The surface that the binder covers on its target, a GyrI-like domain-containing protein from Micrococcales, is formed by helices, strands and the loops between them. It mixes aliphatic and aromatic side chains with several acidic ones. All structures and outcomes here are computed, so even a believable effect on binding remains a prediction.

Target sequence: MDEIRLMEVVEQPVAAVRARVPVEDLSRCIEQSLRTVLASVSARGARTAGPPFARYRAVAADAVDVEIGFPVDPVVEDSGEVISSTLPAARVVEAIHRGPYDHLAGAYAEIERWMFDHHLTPSEEMWEVYEAGPESDPDPNTWRTRIVWPTVALMLTERNPS

Starting binder sequence: SEIRELLADFYALLEAEDFDEARERELRRRFERVQRRNPGDPIPIAVIAPIMVRVGSKRRKHRAREAARQ

Backbone model:
Amino acid sequence: MDEIRLMEVVEQPVAAVRARVPVEDLSRCIEQSLRTVLASVSARGARTAGPPFARYRAVAADAVDVEIGFPVDPVVEDSGEVISSTLPAARVVEAIHRGPYDHLAGAYAEIERWMFDHHLTPSEEMWEVYEAGPESDPDPNTWRTRIVWPTVALMLTERNPS
Amino acid sequence: SEIRELLADFYALLEAEDFDEARERELRRRFERVQRRNPGDPIPIAVIAPIMVRVGSKRRKHRAREAARQ
Repeated sequence: MDEIRLMEVVEQPVAAVRARVPVEDLSRCIEQSLRTVLASVSARGARTAGPPFARYRAVAADAVDVEIGFPVDPVVEDSGEVISSTLPAARVVEAIHRGPYDHLAGAYAEIERWMFDHHLTPSEEMWEVYEAGPESDPDPNTWRTRIVWPTVALMLTERNPS
Repeated sequence: SEIRELLADFYALLEAEDFDEARERELRRRFERVQRRNPGDPIPIAVIAPIMVRVGSKRRKHRAREAARQ
């Protein structure tokens, strides 16, 4: 895994599908959502501005609340199930995992230790960016997954005291 | 499914008022076994592993609170 770092990210416009599904359906949901978003962006003559992402917003006992899509530039309007949304500006821990997905748990274990050592608290939500995956090359050793995890709690609850 | 059950059990640990470290260790061992039985499936990892990180943060806070009480 590449070096873990703490950084500031800027707000990123995305085109996405939001869904709340049982964990058993998540793989199909992600695949279908990416196809739906890509087709919608293409049909409007727009372009993706980067690789696809999956944002895990909330988890309950048997449901996962997920937002799945692509960065876009310029912003696109809502159309059907595809929404105009953003990945938030935040202070994040970022890590890049190279290789097959079944080794991804080790990447999260390293992030856990790193956050502990740097006195950082993980937020409830985080996202993964699939910079290289099966659609680019069938060899899993070429895959890259970027983990982006907002830290230093409560940025969303502390932003608008007036 | 065993992935759904594991997810539910980690979530219960995360939401509990107190923190059961022995339960956490058991759940982490179960996760390791689930991974070995399901090679190549990335999706349960993307869901369960982040919850495990949050559980570790909760353990850390619980230990700090107990140490301050001493």

The binder is a 70-residue minibinder of three helices. Its first helix meets target Val23, Glu24 and the stretch around Val59, and its second reaches Ala105 and Glu112. The third runs across the target from Tyr101 past Tyr108 and Trp149 to Pro122. Each mutant is compared with the baseline, the best design so far. Swapped residues always belong to the binder, and the partners they touch to the target.

The first mutant changes Arg28 to Tyr and Gly56 to Ala. The arginine forms a salt bridge with target Glu112, which the glycine only grazes. By the model, this mutant is far less likely to bind, and no reliable complex emerges. Tyrosine cannot supply the positive charge, and the added methyl group may crowd the same glutamate.

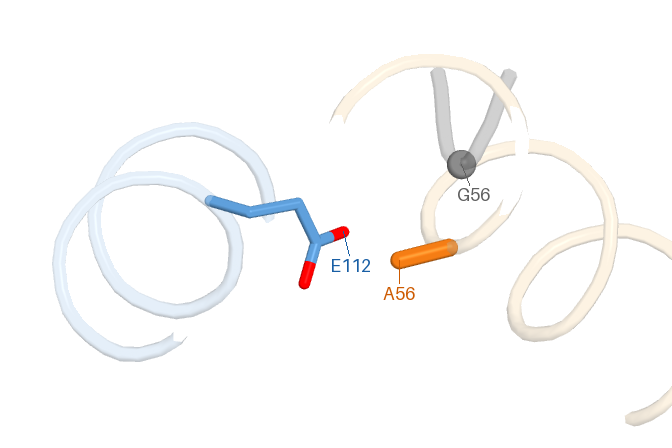
Gly56 to Ala near target Glu112, with old side chains in gray, new ones in orange and target residues in blue. Only one of the repeated predictions is pictured each time, with dashes for its possible hydrogen bonds; the text counts only contacts that most of the models share.

Ile43 to Ser comes with Arg54 to Lys. The isoleucine rests on target Leu26 and Ser27, the arginine on Pro122 and Glu124. Binding becomes much less likely in the model. Ser43 keeps only Leu26, and although Lys54 forms a salt bridge with Glu124, the one from binder Arg28 disappears. The new ion pair perhaps cannot repay the lost packing.

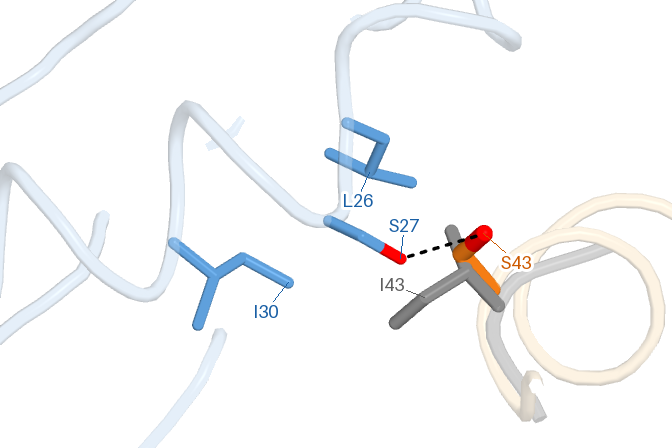
Ile43 to Ser, with target Leu26, Ser27 and Ile30.

Arg4 to Tyr replaces a residue that pairs with target Glu24 and touches Asp62, while Ala49 to Lys replaces one lying against Tyr108. The model finds the mutant far less likely to bind and cannot place it with confidence. A long, charged lysine may fit poorly where a methyl group meets the ring, though the change beside Glu24 could also matter.

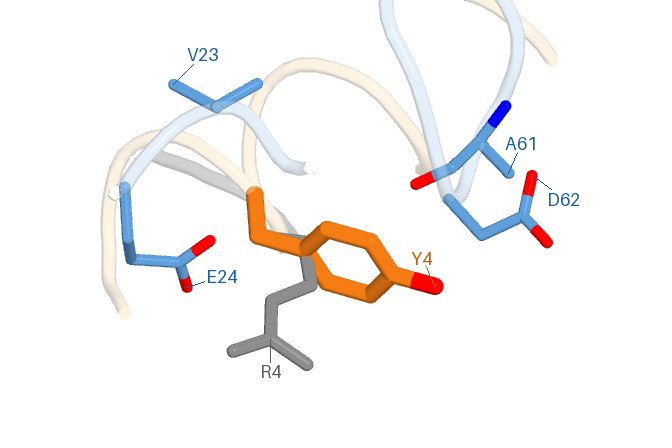
Arg4 to Tyr, with target Val23, Glu24, Ala61 and Asp62.

Two valines of the third helix change next, Val47 to Glu and Val53 to Ile. The first touches target Val23 and Val64; the second sits among Tyr108, Glu112, Pro122 and Trp149. The predicted chance of binding drops sharply, with no dependable pose. Burying a carboxylate against valines is probably costly, and isoleucine may overfill its site.

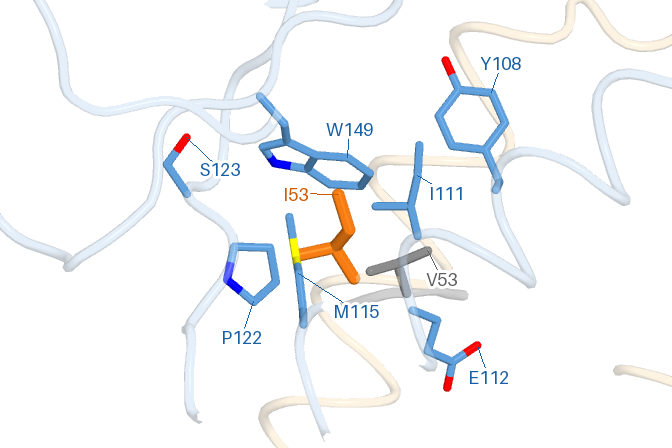
Val53 to Ile, laid onto the earlier design's pose, with target Tyr108, Glu112, Pro122 and Trp149 among the residues drawn.

In the first helix, Leu7 to Lys is paired with Ala8 to Gly. The leucine lies against target Val59, and the alanine just brushes Ala61. This mutant is far more likely to bind, by the model, and becomes the baseline. Lys7 hydrogen-bonds to the backbone of target Ala60 and Ala63, while Gly8 remains marginal. Binder Tyr11 gains contact with Ala61 but loses its backbone hydrogen bond to Val59. Lysine's reach to exposed carbonyls plausibly helps, although its effect cannot be separated from the glycine's.

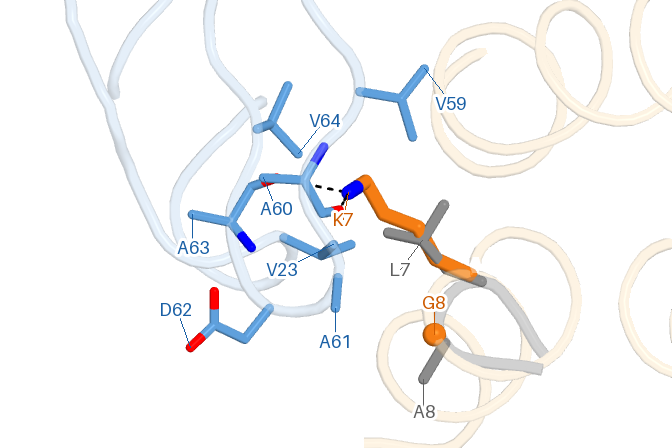
Leu7 to Lys and Ala8 to Gly, with target Val23 and the stretch from Val59 to Val64.

Arg54 to Asn and Arg60 to Met follow. Arg54 lies on target Pro122 and Glu124; Arg60, in this baseline, pairs with Glu112 and touches Phe116 and the like-charged Arg113. The model rates binding much less likely. Asn54 only skims its neighbours, Met60 keeps just Phe116, and binder Pro50 and Val53 lose Tyr108. Removing both long side chains seems to loosen the third helix.

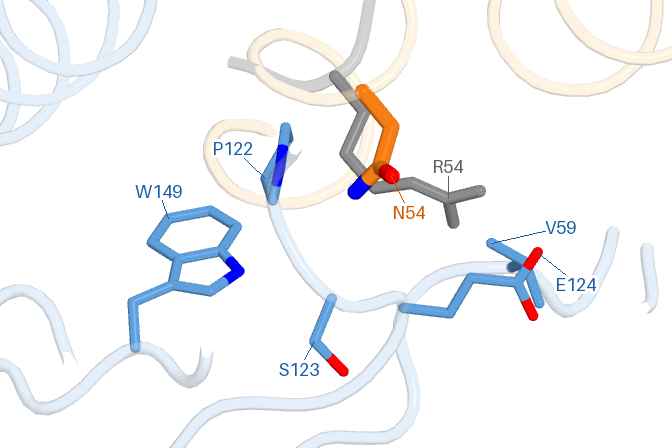
Arg54 to Asn, with target Val59, Pro122, Ser123, Glu124 and Trp149.

Lys7 to Leu, at the residue bonded to the target backbone, is combined with Val47 to Phe, at the one touching Val23 and Val64. The result is less likely to bind, by the model. Leu7 meets target Val23 and Val59 but cannot make the lysine's hydrogen bonds. Phe47 reaches Leu26, Tyr56 and Val64, while binder Ile45 loses Leu104 and Ala105, suggesting that the ring displaces the helix.

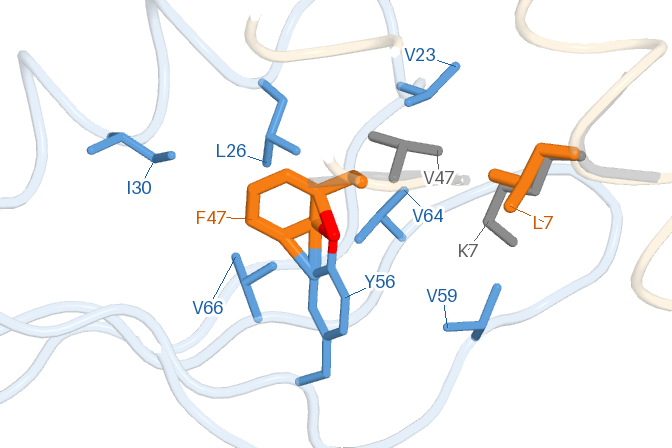
Val47 to Phe and Lys7 to Leu, with target Val23, Leu26, Tyr56, Val59 and Val64 among the residues drawn.

Val47 to Phe, beside the same target valines, then appears with Met52 to Leu, at a residue that scarcely reaches Glu112. Modelled binding is far less likely, and no trustworthy pose is found. Since Lys7 is present here, suspicion of the bulky ring grows, though the leucine may contribute.

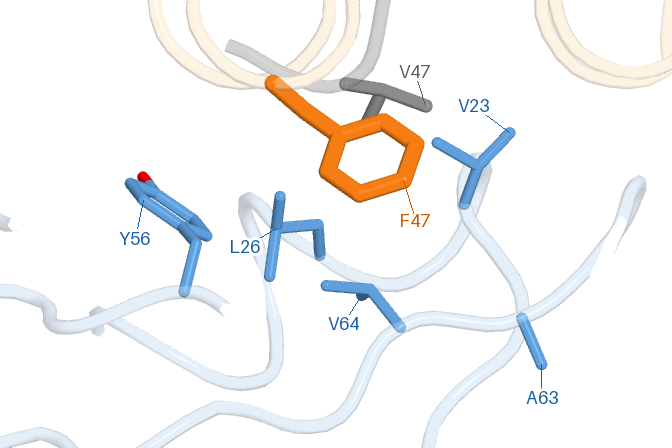
Val47 to Phe, with target Val23, Leu26, Tyr56, Ala63 and Val64.

Another mutant carries Arg4 to His and Ile45 to Trp. The arginine pairs with target Glu24, and the isoleucine lies on Leu104, Ala105 and Tyr108. The model judges it much less likely to bind and settles on no clear arrangement. Histidine is mostly uncharged, and tryptophan may be too large to lie against the target helix.

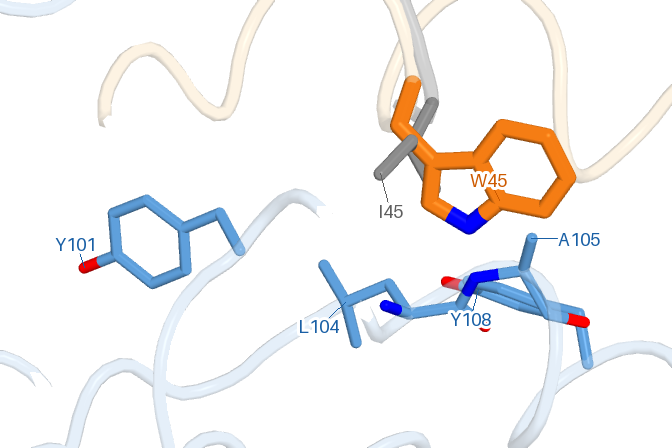
Ile45 to Trp, with target Tyr101, Leu104, Ala105 and Tyr108.

Pro42 to Tyr alters the contact with target Tyr101, and Val53 to Asn the site between Tyr108, Glu112, Pro122 and Trp149. Together they make binding far less likely in the model, leaving the pose uncertain. An amide probably suits this largely nonpolar pocket poorly, and losing proline may disturb the start of the third helix.

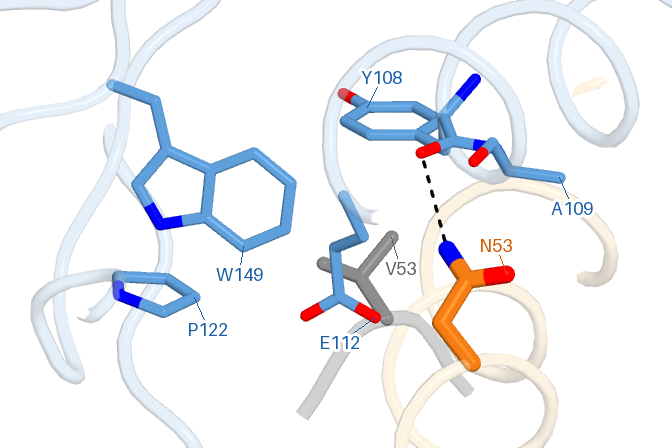
Val53 to Asn, with target Tyr108, Ala109, Glu112, Pro122 and Trp149.

Ile51 to Leu, at a contact with target Val59, accompanies Gly56 to Glu, at the edge of Glu112. Again the mutant is far less likely to bind by the model, which offers no credible complex. Repulsion between the glutamates is one explanation; lack of room would also fit the earlier alanine mutant.

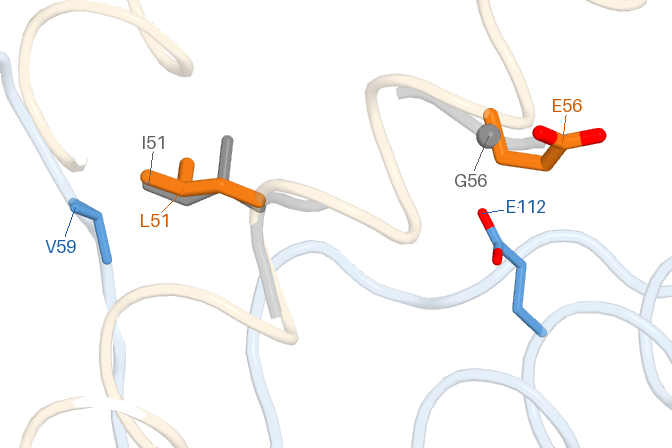
Gly56 to Glu and Ile51 to Leu, with target Val59 and Glu112.

Arg28 to Glu reverses the charge paired with target Glu112, and Pro42 to Gly removes the ring resting on Tyr101. The computed likelihood of binding falls steeply. Glu28 finds no lasting partner, Gly42 hardly meets Tyr101, and binder Arg59 also loses its salt bridge to Glu112. Weakened charge pairing and thinner packing may both be responsible.

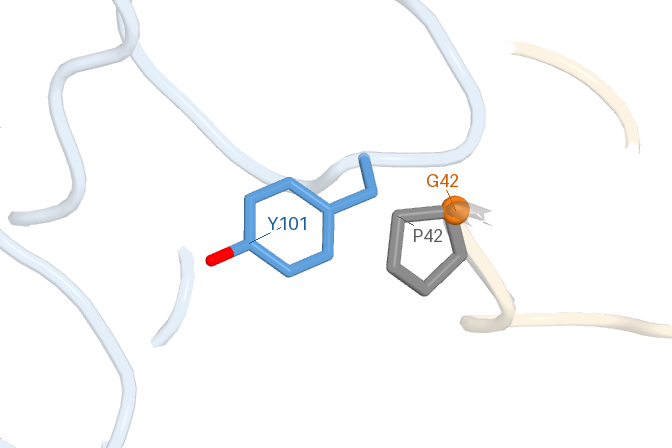
Pro42 to Gly, with target Tyr101.

Ile3 to Glu changes a residue touching target Val23, while Arg60 to Gly strips the side chain that meets Glu112, Arg113 and Phe116. The model considers this pair much less likely to bind and yields no firm pose. Glu3 would bring negative charge near target Glu24, and glycine both gives up contacts and tends to destabilize helices.

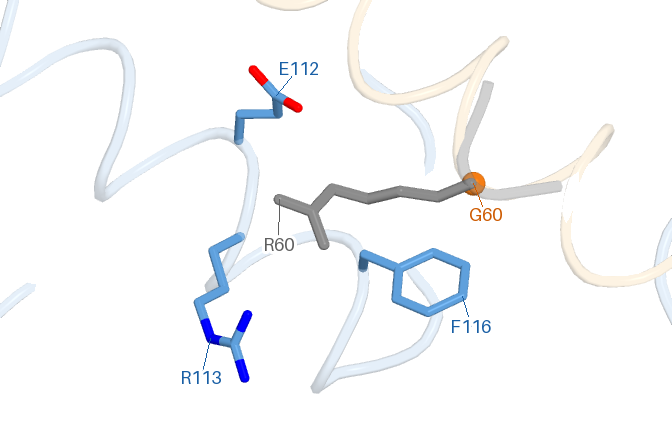
Arg60 to Gly, laid onto the earlier design's pose, with target Glu112, Arg113 and Phe116.

Pro50 to Arg is tried with Arg54 to Asn. The proline nestles against target Tyr108, Met126 and Trp149, and the arginine against Pro122 and Glu124. By the model, binding is far less likely. The binder shifts: Arg50 retains only Tyr108, Asn54 ends up loosely near Tyr101 and Ala105, and several first-helix contacts vanish. The aromatic site probably cannot house a long, charged side chain.

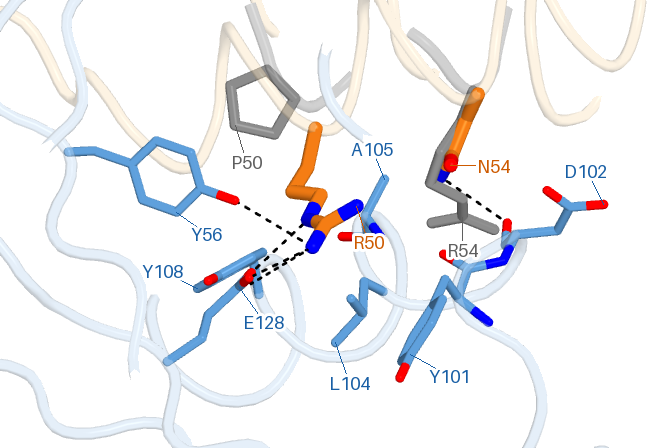
Pro50 to Arg and Arg54 to Asn, with the old binder laid onto the new pose and target Tyr56, Tyr101, Ala105 and Tyr108 among the residues drawn.

Ser1 to Arg replaces a hydrogen-bond partner of target Glu24, and Ile45 to Tyr the residue on Leu104, Ala105 and Tyr108. This mutant proves much less likely to bind in the model, with no convincing placement. As with tryptophan, an aromatic ring at position 45 may be too bulky, although neither is tested alone.

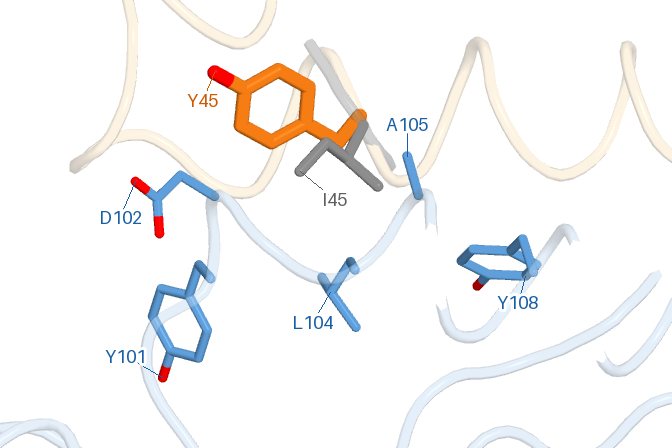
Ile45 to Tyr, with target Tyr101, Asp102, Leu104, Ala105 and Tyr108.

Lys7 to Ser and Ala49 to Gly shorten residues that meet the backbone of target Ala60 and Ala63 and the side chain of Tyr108, respectively. The model makes binding far less likely. Both replacements barely reach the target, and the salt bridge from binder Arg28 is lost. They seem too small to fill their places.

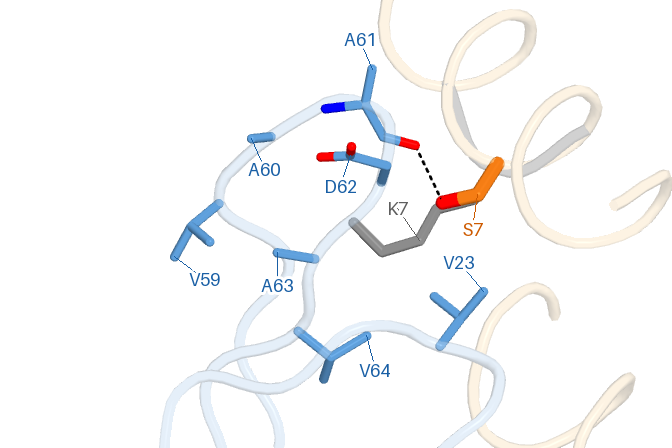
Lys7 to Ser, with target Val23 and the stretch from Val59 to Val64.

Tyr11 to Val is coupled with Pro50 to Thr. The tyrosine covers target Val59, Ala60 and Ala61; the proline touches Tyr108, Met126 and Trp149. The mutant is more likely to bind, by the model, and both swaps enter the baseline. Val11 keeps the tyrosine's partners, and Thr50 keeps Tyr108 and Trp149. Binder Lys7 now lies on Val23 and Val59 and bonds to the backbone of Ala61 instead of Ala63, while Ser1 loses its hydrogen bond and Ile3 its packing. Valine may let the first helix settle differently, and threonine restores a backbone NH within the third, but their shares are unknown.

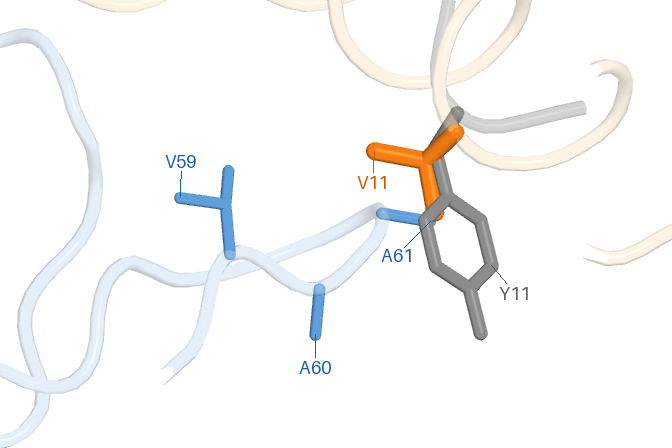
Tyr11 to Val, with target Val59, Ala60 and Ala61.

Arg4 to Asn and Lys7 to Phe replace the salt bridge to target Glu24 and the lysine along Val23, Val59, Ala60 and Ala61. The model finds binding about equally likely, so the baseline stands. Asn4 hydrogen-bonds to the side chain and backbone of Glu24, and Phe7 spreads over Val23, Val59, Ala61, Ala63 and Val64. These contacts may compensate for those surrendered, so neither positive charge appears indispensable.

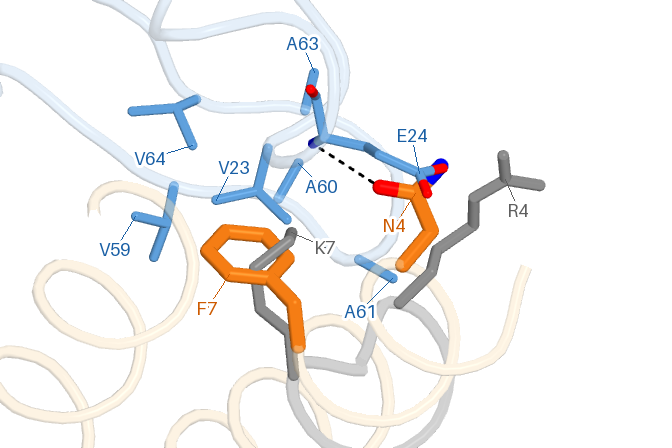
Lys7 to Phe and Arg4 to Asn, with target Val23, Glu24, Val59, Ala60, Ala61, Ala63 and Val64.

Arg54 to Ile changes a residue now touching target Glu124 and Trp149, and Ala68 to Glu one with no stable target contact. The predicted likelihood of binding is essentially unchanged, and neither swap is kept. Ile54 still meets Trp149, while Glu68 stays clear of the target. Nonpolar contact may suffice at position 54, which would fit the slighter contacts of asparagine there.

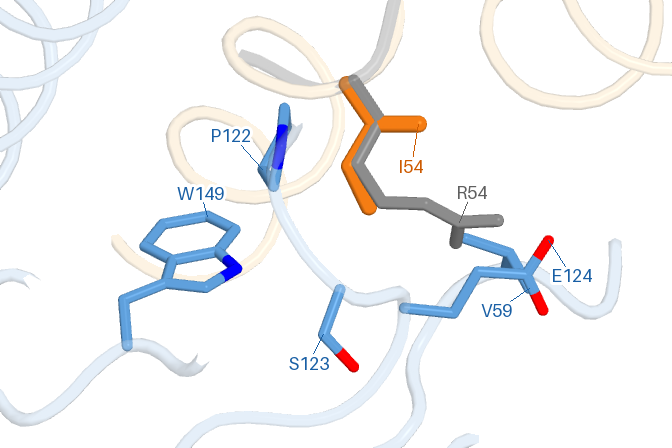
Arg54 to Ile, with target Val59, Pro122, Ser123, Glu124 and Trp149.

The best design overall therefore carries Leu7 to Lys, Ala8 to Gly, Tyr11 to Val and Pro50 to Thr. By the model, it is far more likely to bind than the starting design, and its interface is predicted with confidence.

Final binder sequence: SEIRELKGDFVALLEAEDFDEARERELRRRFERVQRRNPGDPIPIAVIATIMVRVGSKRRKHRAREAARQ

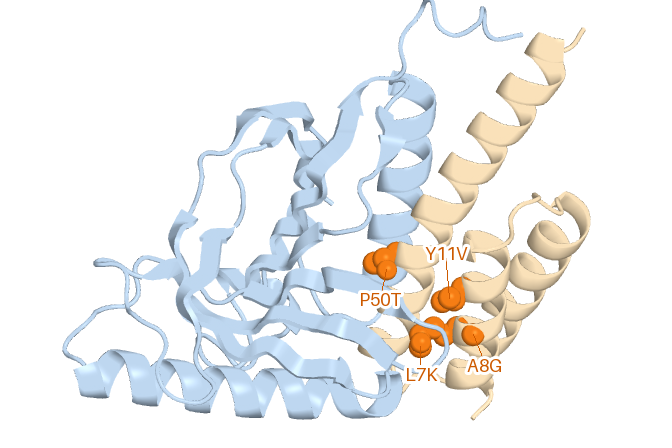
The whole final complex, with the target in pale blue, the binder in pale orange and side chains that differ from the start as orange spheres.

The predictions favor a third helix that presents compact side chains to the target's nonpolar surface: Pro42 and Ile43 at Tyr101, Val47 at Val23, Tyr56 and Val59, and Ala49, Thr50 and Val53 around Tyr108 and Trp149. Binder position 54 accepts arginine or isoleucine against Trp149. Beside this core, they favor binder Arg28 paired with target Glu112, and Arg60 reaching Phe116 and the nearby backbone.

On the first helix, the preferred residues are a polar partner for target Glu24 at position 4, either arginine or asparagine, and one large enough to span the Val59 to Val64 stretch at position 7, either lysine or phenylalanine. Valine suffices at position 11.

Because every swap is tested with another, the cautions are inferences. The predictions argue against aromatic bulk at binder positions 45 and 47, charged side chains at 47, 49 and 50, acidic residues facing target Glu112, enlarging Gly56, and trimming contact residues to glycine or serine.